The starting design was a nanobody modelled against a bacterial antitoxin of the HigA family.

Target sequence: MVPRTRIPTHPGVILLREFLETVGISPAKLARHLGVPRSKVREIVSGTSAVEADMAWLLAGAFGTSPEFWIRLQNAYDLAVSRQARTDERLTGRV

Starting nanobody: EVQLVESGGGVVQPGGSLRLSCVASRITVSEYDMAWYRQTPGNQRDWLATILTGGDTFYADSVKGRFTVSRDNAKNTVYLQMNSLRPEDTALYYCRDMNDGYWGQGTLVTVSS

The two are predicted to dock like this:
């Protein structure tokens, strides 16, 4: 369940804090390892871009996770942001 | 302030089992993404397992099938069940609040003959 008053941590922040900082690898070094543009990783770790399927596979290979780990984190974040906005707008009933 | 206290570490023979506990205060564990890490001397902390707020669980490839993360919300406790332990599982094991970034102080697991 997504907390009503707390937005879950963006998966890019999870990547930065839980994986990059603990291993001591910079976002730039990760981008080089993955073979992607530095801006792609930078936008993800800042929380301005989503972790999508291709990136989820790359991260899974780099850190020994599953790709589903990253996608579930992203989905939880997206749902919470959407729910917060909808709470502010009074939700419509079921059809 | 948030406190995470690990326990259940000890000495066990290869092939044995242990269950680690992480008791939390000042947060409700069911509202947080909680993780287990381990660290050997001279190395960085390795992610092992995560239990998400919704109850989904994820594991590092190195422990999948041998370790199980779970929680007991009534006791505000997260567990790591470790089966089929190997000498390379010898480490200091940490509980982690992945959202606010709190660490426990660790519990030592030693797997040796």
């Amino acid at each position: 369940m997504v907390p009503r008053t707390r937005i879950p941590t963006h998966p890019g922040v999870i990547l930065l804090r839980e994986f990059l900082e603990t291993v001591g690898i910079s976002p730039a070094k990760l981008a080089r390892h993955l073979g992607v543009p530095r801006s792609k990783v930078r936008e993800i770790v800042s929380g301005t871009s989503a972790v999508e399927a291709d990136m989820a596979w790359l991260l899974a290979g780099a850190f020994g996770t599953s790709p589903e780990f990253w996608i579930r984190l992203q989905n939880a974040y997206d749902l919470a942001v959407s729910r917060q906005a909808r709470t502010d707008e009074r939700l419509t009933g079921r059809v | 302030e948030v406190q995470l206290v690990e326990s259940g570490g000890g000495v066990v023979q290869p092939g044995g089992s242990l269950r680690l506990s992480c008791v939390a205060s000042r947060i409700t564990v069911s509202e947080y993404d909680m993780a287990w890490y381990r660290q050997t001397p001279g190395n960085q902390r390795d992610w092992l397992a995560t239990i998400l707020t919704g109850g989904d669980t994820f594991y590092a490839d190195s422990v999948k099938g041998r370790f199980t993360v779970s929680r007991d919300n009534a006791k505000n406790t997260v567990y790591l069940q470790m089966n089929s332990l190997r000498p390379e599982d010898t480490a200091l094991y940490y509980c982690r609040d992945m959202n606010d970034g709190y660490w426990g102080q660790g519990t030592l697991v030693t797997v040796s003959s």

Numbering runs sequentially along each chain, with no antibody scheme. All structures and binding effects here were computed, and only experiments could confirm them.

The nanobody sat on a mostly helical surface, using both its loops and its framework. CDR1 met target R6, while CDR2 laid F58 across target E68, F69 and R72 and paired D56 with that arginine. In CDR3, R96 formed a salt bridge with target E18, and M98 rested on target I14 and E18. Framework Y37 also hydrogen-bonded to target E18, and W47 covered target F19 and T65. Each candidate was built on the best design so far, called the reference.

The first candidate, N99→G in CDR3, was predicted to bind about as strongly as the reference. N99 had leaned on target R6 and hydrogen-bonded to T9. Glycine gave up both but kept a backbone hydrogen bond to target R17 and added one to E18, so the side chain appeared dispensable. The starting design remained the reference.

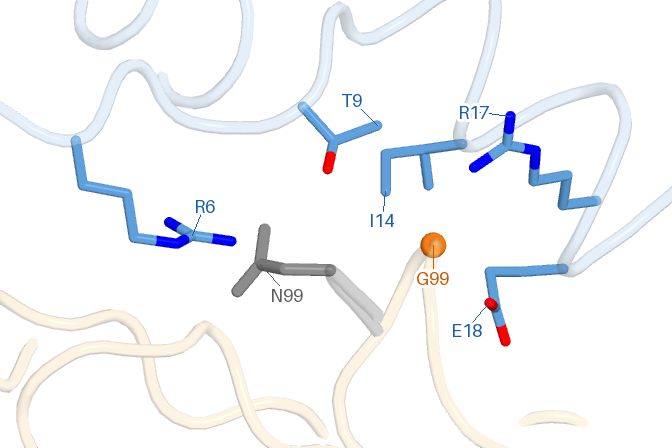
N99→G beside target R6, T9, R17 and E18, with the old side chain gray, the new one orange and target residues blue. In every panel, a dashed line is a polar contact in that particular model; the discussion ignores those that don't recur across predictions.

F58→W, Y59→A and G101→N together left the modelled hold on the target far looser. No reliable binding pose emerged, so there were no new contacts to read. Y59 and G101 had only grazed the target, which made the well-packed F58 the natural suspect, though the substitutions could not be separated.

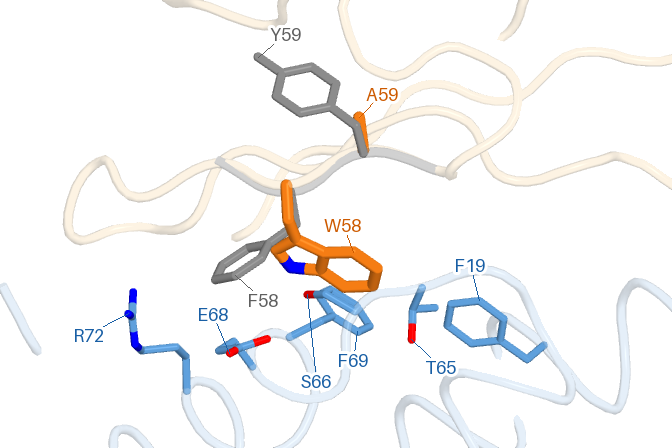
F58→W and Y59→A, overlaid on the earlier pose near target E68, F69 and R72.

F58→L alone seemed to hurt predicted binding badly, and the nanobody again could not be placed with confidence. Leucine is hydrophobic too, but it lacks a flat ring. That ring probably suited the aromatic target F69 and the long side chain of target R72.

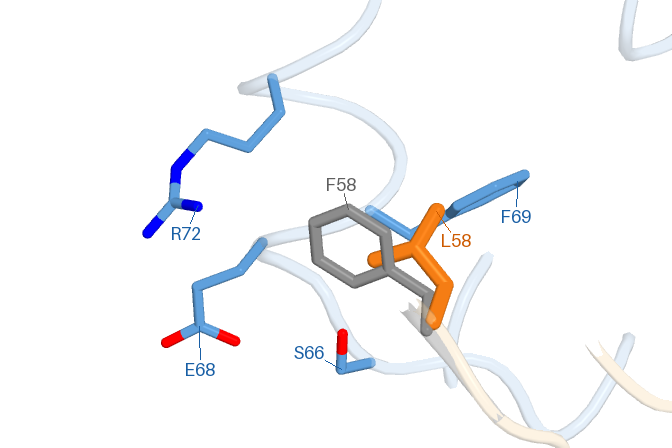
F58→L, overlaid on the earlier pose near target E68, F69 and R72.

With D33→Y in CDR1, the nanobody was predicted to bind more strongly. Aspartate had hardly reached target L73, whereas tyrosine packed against P8, I14 and L73. Nearby, binder L52 also gained contact with target L73. A large ring plausibly covered this nonpolar patch better than a short, charged side chain. This candidate became the reference.

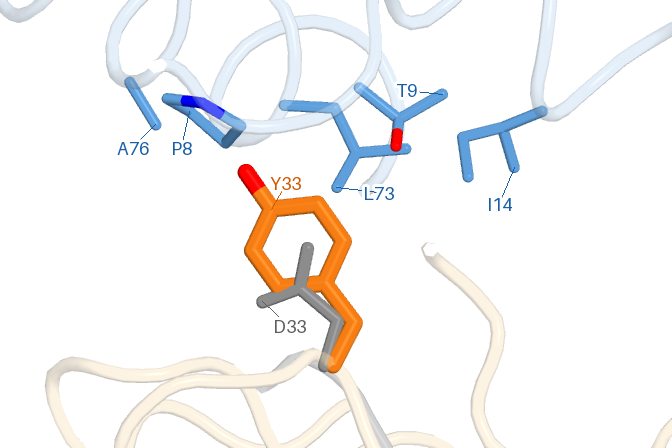
D33→Y among target P8, I14 and L73.

R96→N, D100→E and G101→W made the computed grip much weaker. W101 found target T9, R17 and E18, and E100 made no lasting contact. N96, however, merely brushed target E18, where arginine had formed a salt bridge. Losing that charge pair may have outweighed the new packing, but the tryptophan could also have been at fault.

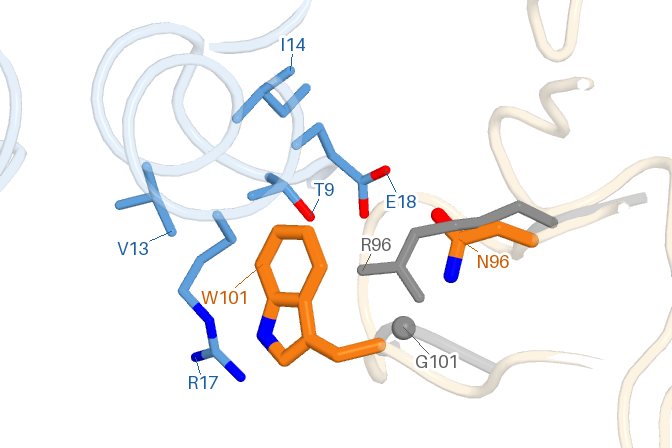
G101→W and R96→N near target T9, R17 and E18.

Y33→F appeared to do serious harm in the prediction. Phenylalanine stayed on target P8 and L73 but lost I14, while binder D100 gained a salt bridge to target R6. Only a hydroxyl had been removed, hinting that a polar group mattered here, although the contacts did not account for so large a drop.

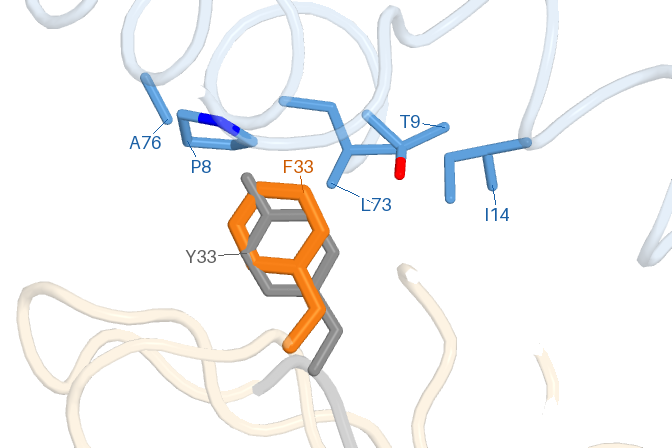
Y33→F beside target P8, I14 and L73.

The candidate carrying L52→M, D56→E and M98→W was expected to bind more strongly than the reference. M52 stayed on target R72 and L73, and E56 kept the salt bridge to R72 while adding packing against it. W98 retained methionine's contacts with target I14 and E18, extended to F19 and F69, and hydrogen-bonded to E18 and, through its backbone, to T9.

In the framework, Y37 and W103 now touched target T22, while CDR2 lost a little packing on target E68 and F69. Tryptophan's broad ring and polar NH looked well matched to a hydrophobic site bordered by a glutamate, but it was not tested alone. All three substitutions went into the new reference.

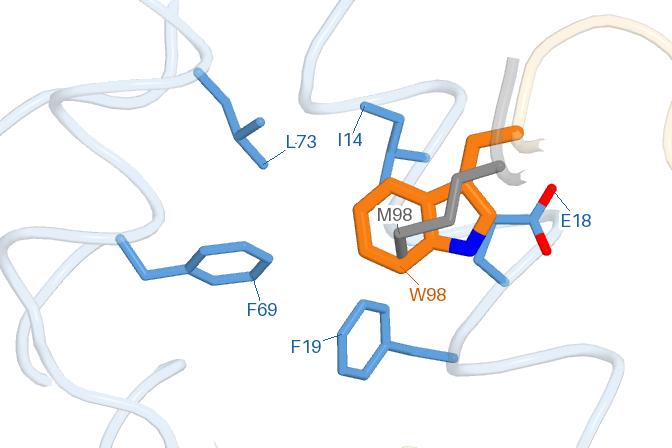
M98→W among target I14, E18, F19 and F69.

Y33→H, T53→G and N99→T left the predicted hold about as it was, and the reference stood. T99 gave up the hydrogen bond that N99 now made to target R6, and position 53 had no stable contact either way. Like phenylalanine, H33 touched target P8 and L73 but not I14, so losing I14 was not necessarily costly. A ring with a polar group might have been enough, though the surrounding substitutions differed.

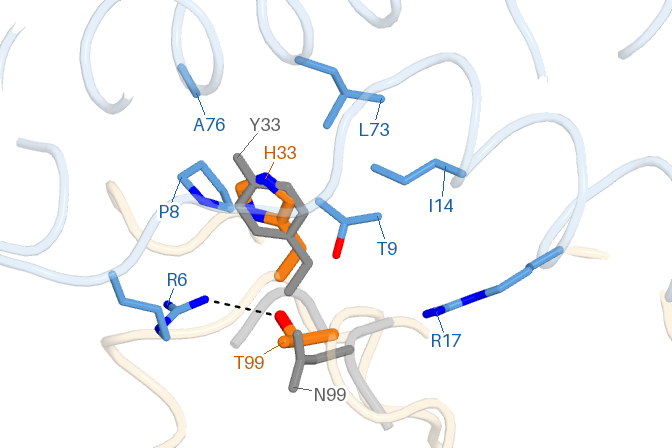
Y33→H and N99→T near target R6, P8, I14 and L73.

Y32→S, Y59→F and D100→I seemed to do little to computed binding and were not kept. Serine lost the tyrosine's packing on target R6, while F59 and I100 only skimmed target G64 and R17, respectively. Binder Q44 gained a hydrogen bond to the backbone of target V23. These three positions appeared to be peripheral.

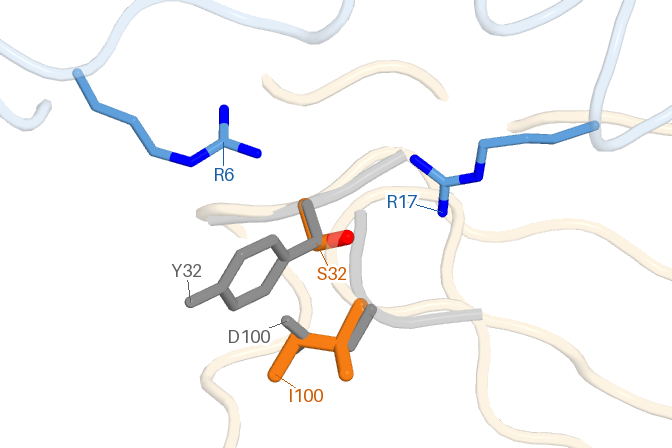
Y32→S and D100→I near target R6 and R17.

The G101→S candidate was modelled as binding about as strongly as the reference, which stayed in place. Neither residue touched the target consistently, so a small side chain here presumably had little to gain or disturb.

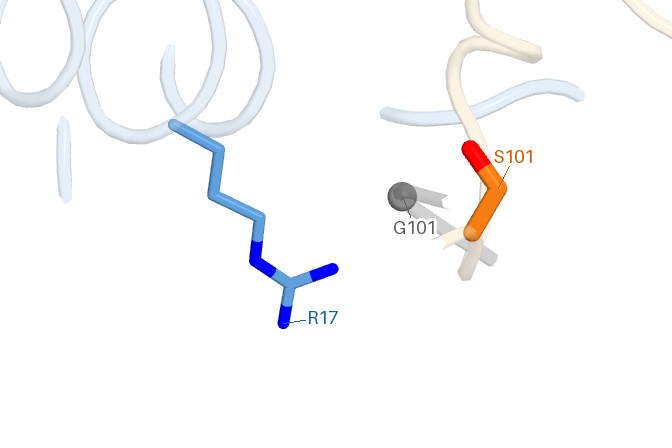
G101→S near target R17.

M52→Y left the expected hold far looser. Tyrosine kept methionine's contacts with target R72 and L73, and it added packing on F69 and a hydrogen bond to that residue's backbone. Binder Y37 lost target T22, but other contacts appeared. The contacts did not explain the result, though a rigid, bulky ring may have fitted poorly against this helix.

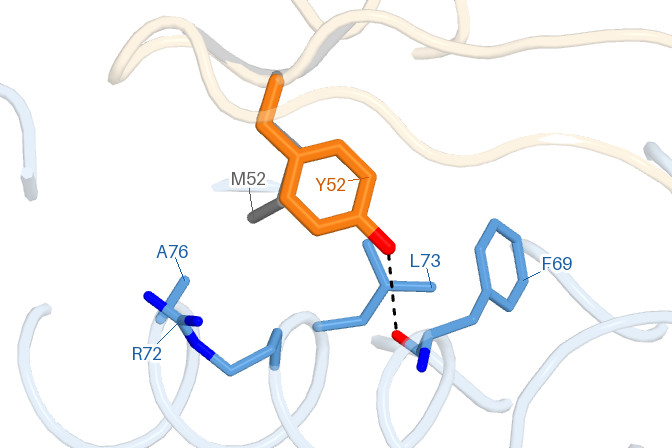
M52→Y beside target F69, R72 and L73.

G54→F, R96→M and D97→S looked very damaging in the model, which gave no dependable pose. G54 and D97 had contributed little direct contact, although replacing them could have altered the shape of their loops. Methionine offered much of arginine's length without its charge, so it could not have preserved the salt bridge to target E18.

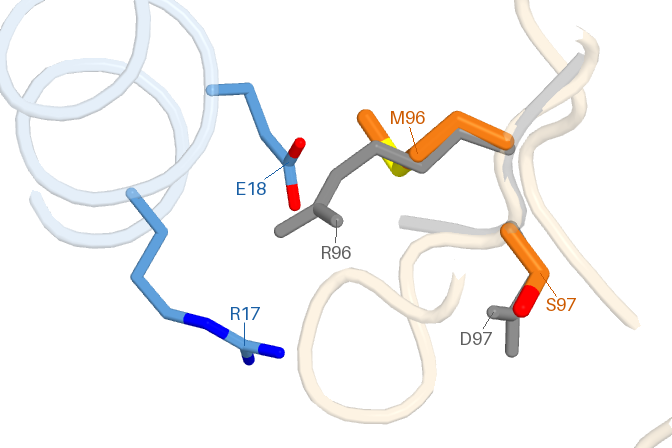
R96→M and D97→S, overlaid on the earlier pose near target R17 and E18.

With Y32→E, R96→Y and W98→R, the nanobody was predicted to bind far more weakly, and its placement was uncertain. This removed both CDR3 side chains that had gripped target E18. An arginine at 98 was evidently no rescue, perhaps because it put a charge where tryptophan had covered target I14, F19 and F69.

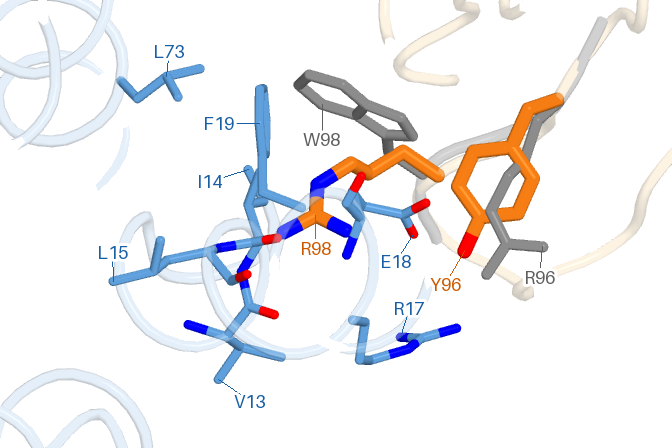
W98→R and R96→Y, overlaid on the earlier pose near target I14, E18 and F19.

M52→L left the modelled grip essentially unchanged. Leucine packed on the same target R72 and L73, although binder W98 lost its backbone hydrogen bond to target T9. Methionine stayed in the reference, but this reversion suggested that the earlier three-part gain came from E56, W98 or both.

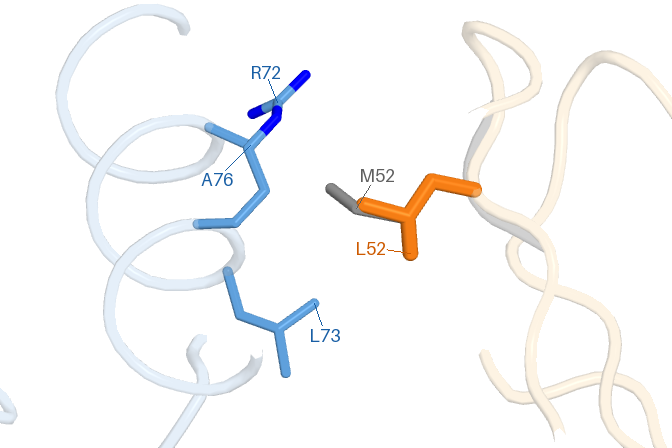
M52→L beside target R72 and L73.

Y32→F, F58→L and R96→K seemed to hurt predicted affinity severely. F32 still lay on target R6, but L58 left target R72 for L73 while keeping F69. K96 preserved the salt bridge to target E18 yet sat near the positive R17. Binder W98 lost its hydrogen bond to target E18, and Y37 and W103 came off target T22. Since F58→L had been so costly alone, lysine could not be judged separately.

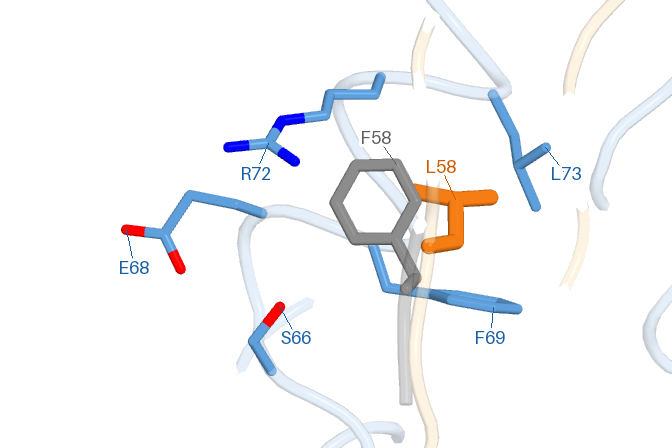
F58→L near target F69, R72 and L73.

The candidate with Y32→D, F58→L and D100→A was computed to bind much more weakly. D32 formed a salt bridge with target R6, and A100 just grazed target R17. L58 reached target F69, R72 and L73, while binder M52 lost R72. Positions 32 and 100 had tolerated other substitutions, so leucine was the likeliest cause. Touching the same residues apparently did not replace the ring.

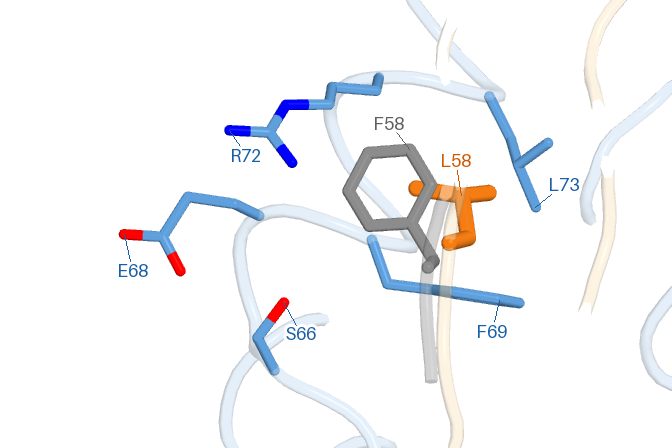
F58→L among target F69, R72 and L73.

Y32→D, R96→H and W98→H left the predicted hold much looser. This time D32 scarcely met target R6. H96 hydrogen-bonded to target E18 but made no salt bridge, and H98 packed only on E18, giving up target I14, F19 and F69. Small, mostly neutral histidines probably supplied neither the charge nor the hydrophobic cover of the residues they replaced.

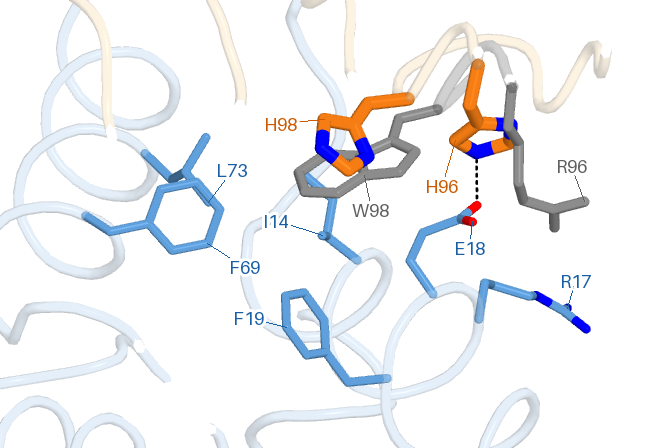
W98→H and R96→H near target I14, E18, F19 and F69.

The best design overall carried D33→Y, L52→M, D56→E and M98→W. It had a confidently modelled interface and was predicted to bind far better than the start.

Final nanobody: EVQLVESGGGVVQPGGSLRLSCVASRITVSEYYMAWYRQTPGNQRDWLATIMTGGETFYADSVKGRFTVSRDNAKNTVYLQMNSLRPEDTALYYCRDWNDGYWGQGTLVTVSS

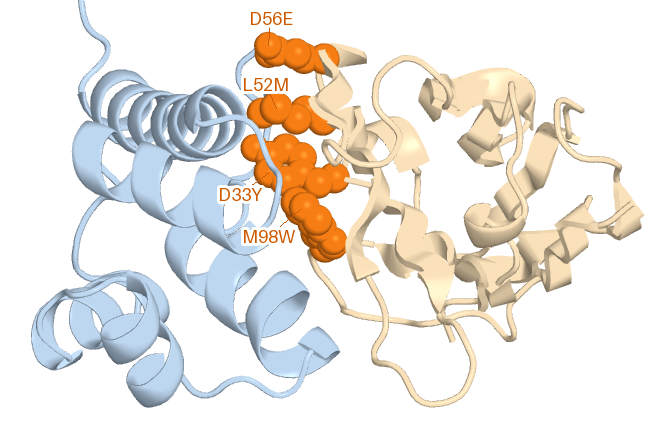
The final complex, with the target pale blue, the nanobody pale orange and side chains that differ from the start as orange spheres.

For this target, the predictions favored aromatic cover of the hydrophobic surface, with complementary charges beside it. That meant phenylalanine at binder position 58 against target F69 and R72, and tyrosine at 33 over target P8, I14 and L73, with histidine a possible alternative. Methionine or leucine suited position 52. The best design also had tryptophan at 98 across target I14, F19 and F69, an acid at 56 for target R72, and arginine at 96 for target E18, although none of these was tested in isolation. Framework Y37 and W47 completed the interface but were never varied.

Positions 32, 53, 59 and 99 to 101 accepted some substitutions without predicted gain. The clearest things to avoid were leucine at 58, phenylalanine at 33 and tyrosine at 52. Every candidate that replaced R96 also fared much worse in the predictions, so keeping its salt bridge to target E18 looked the safer choice.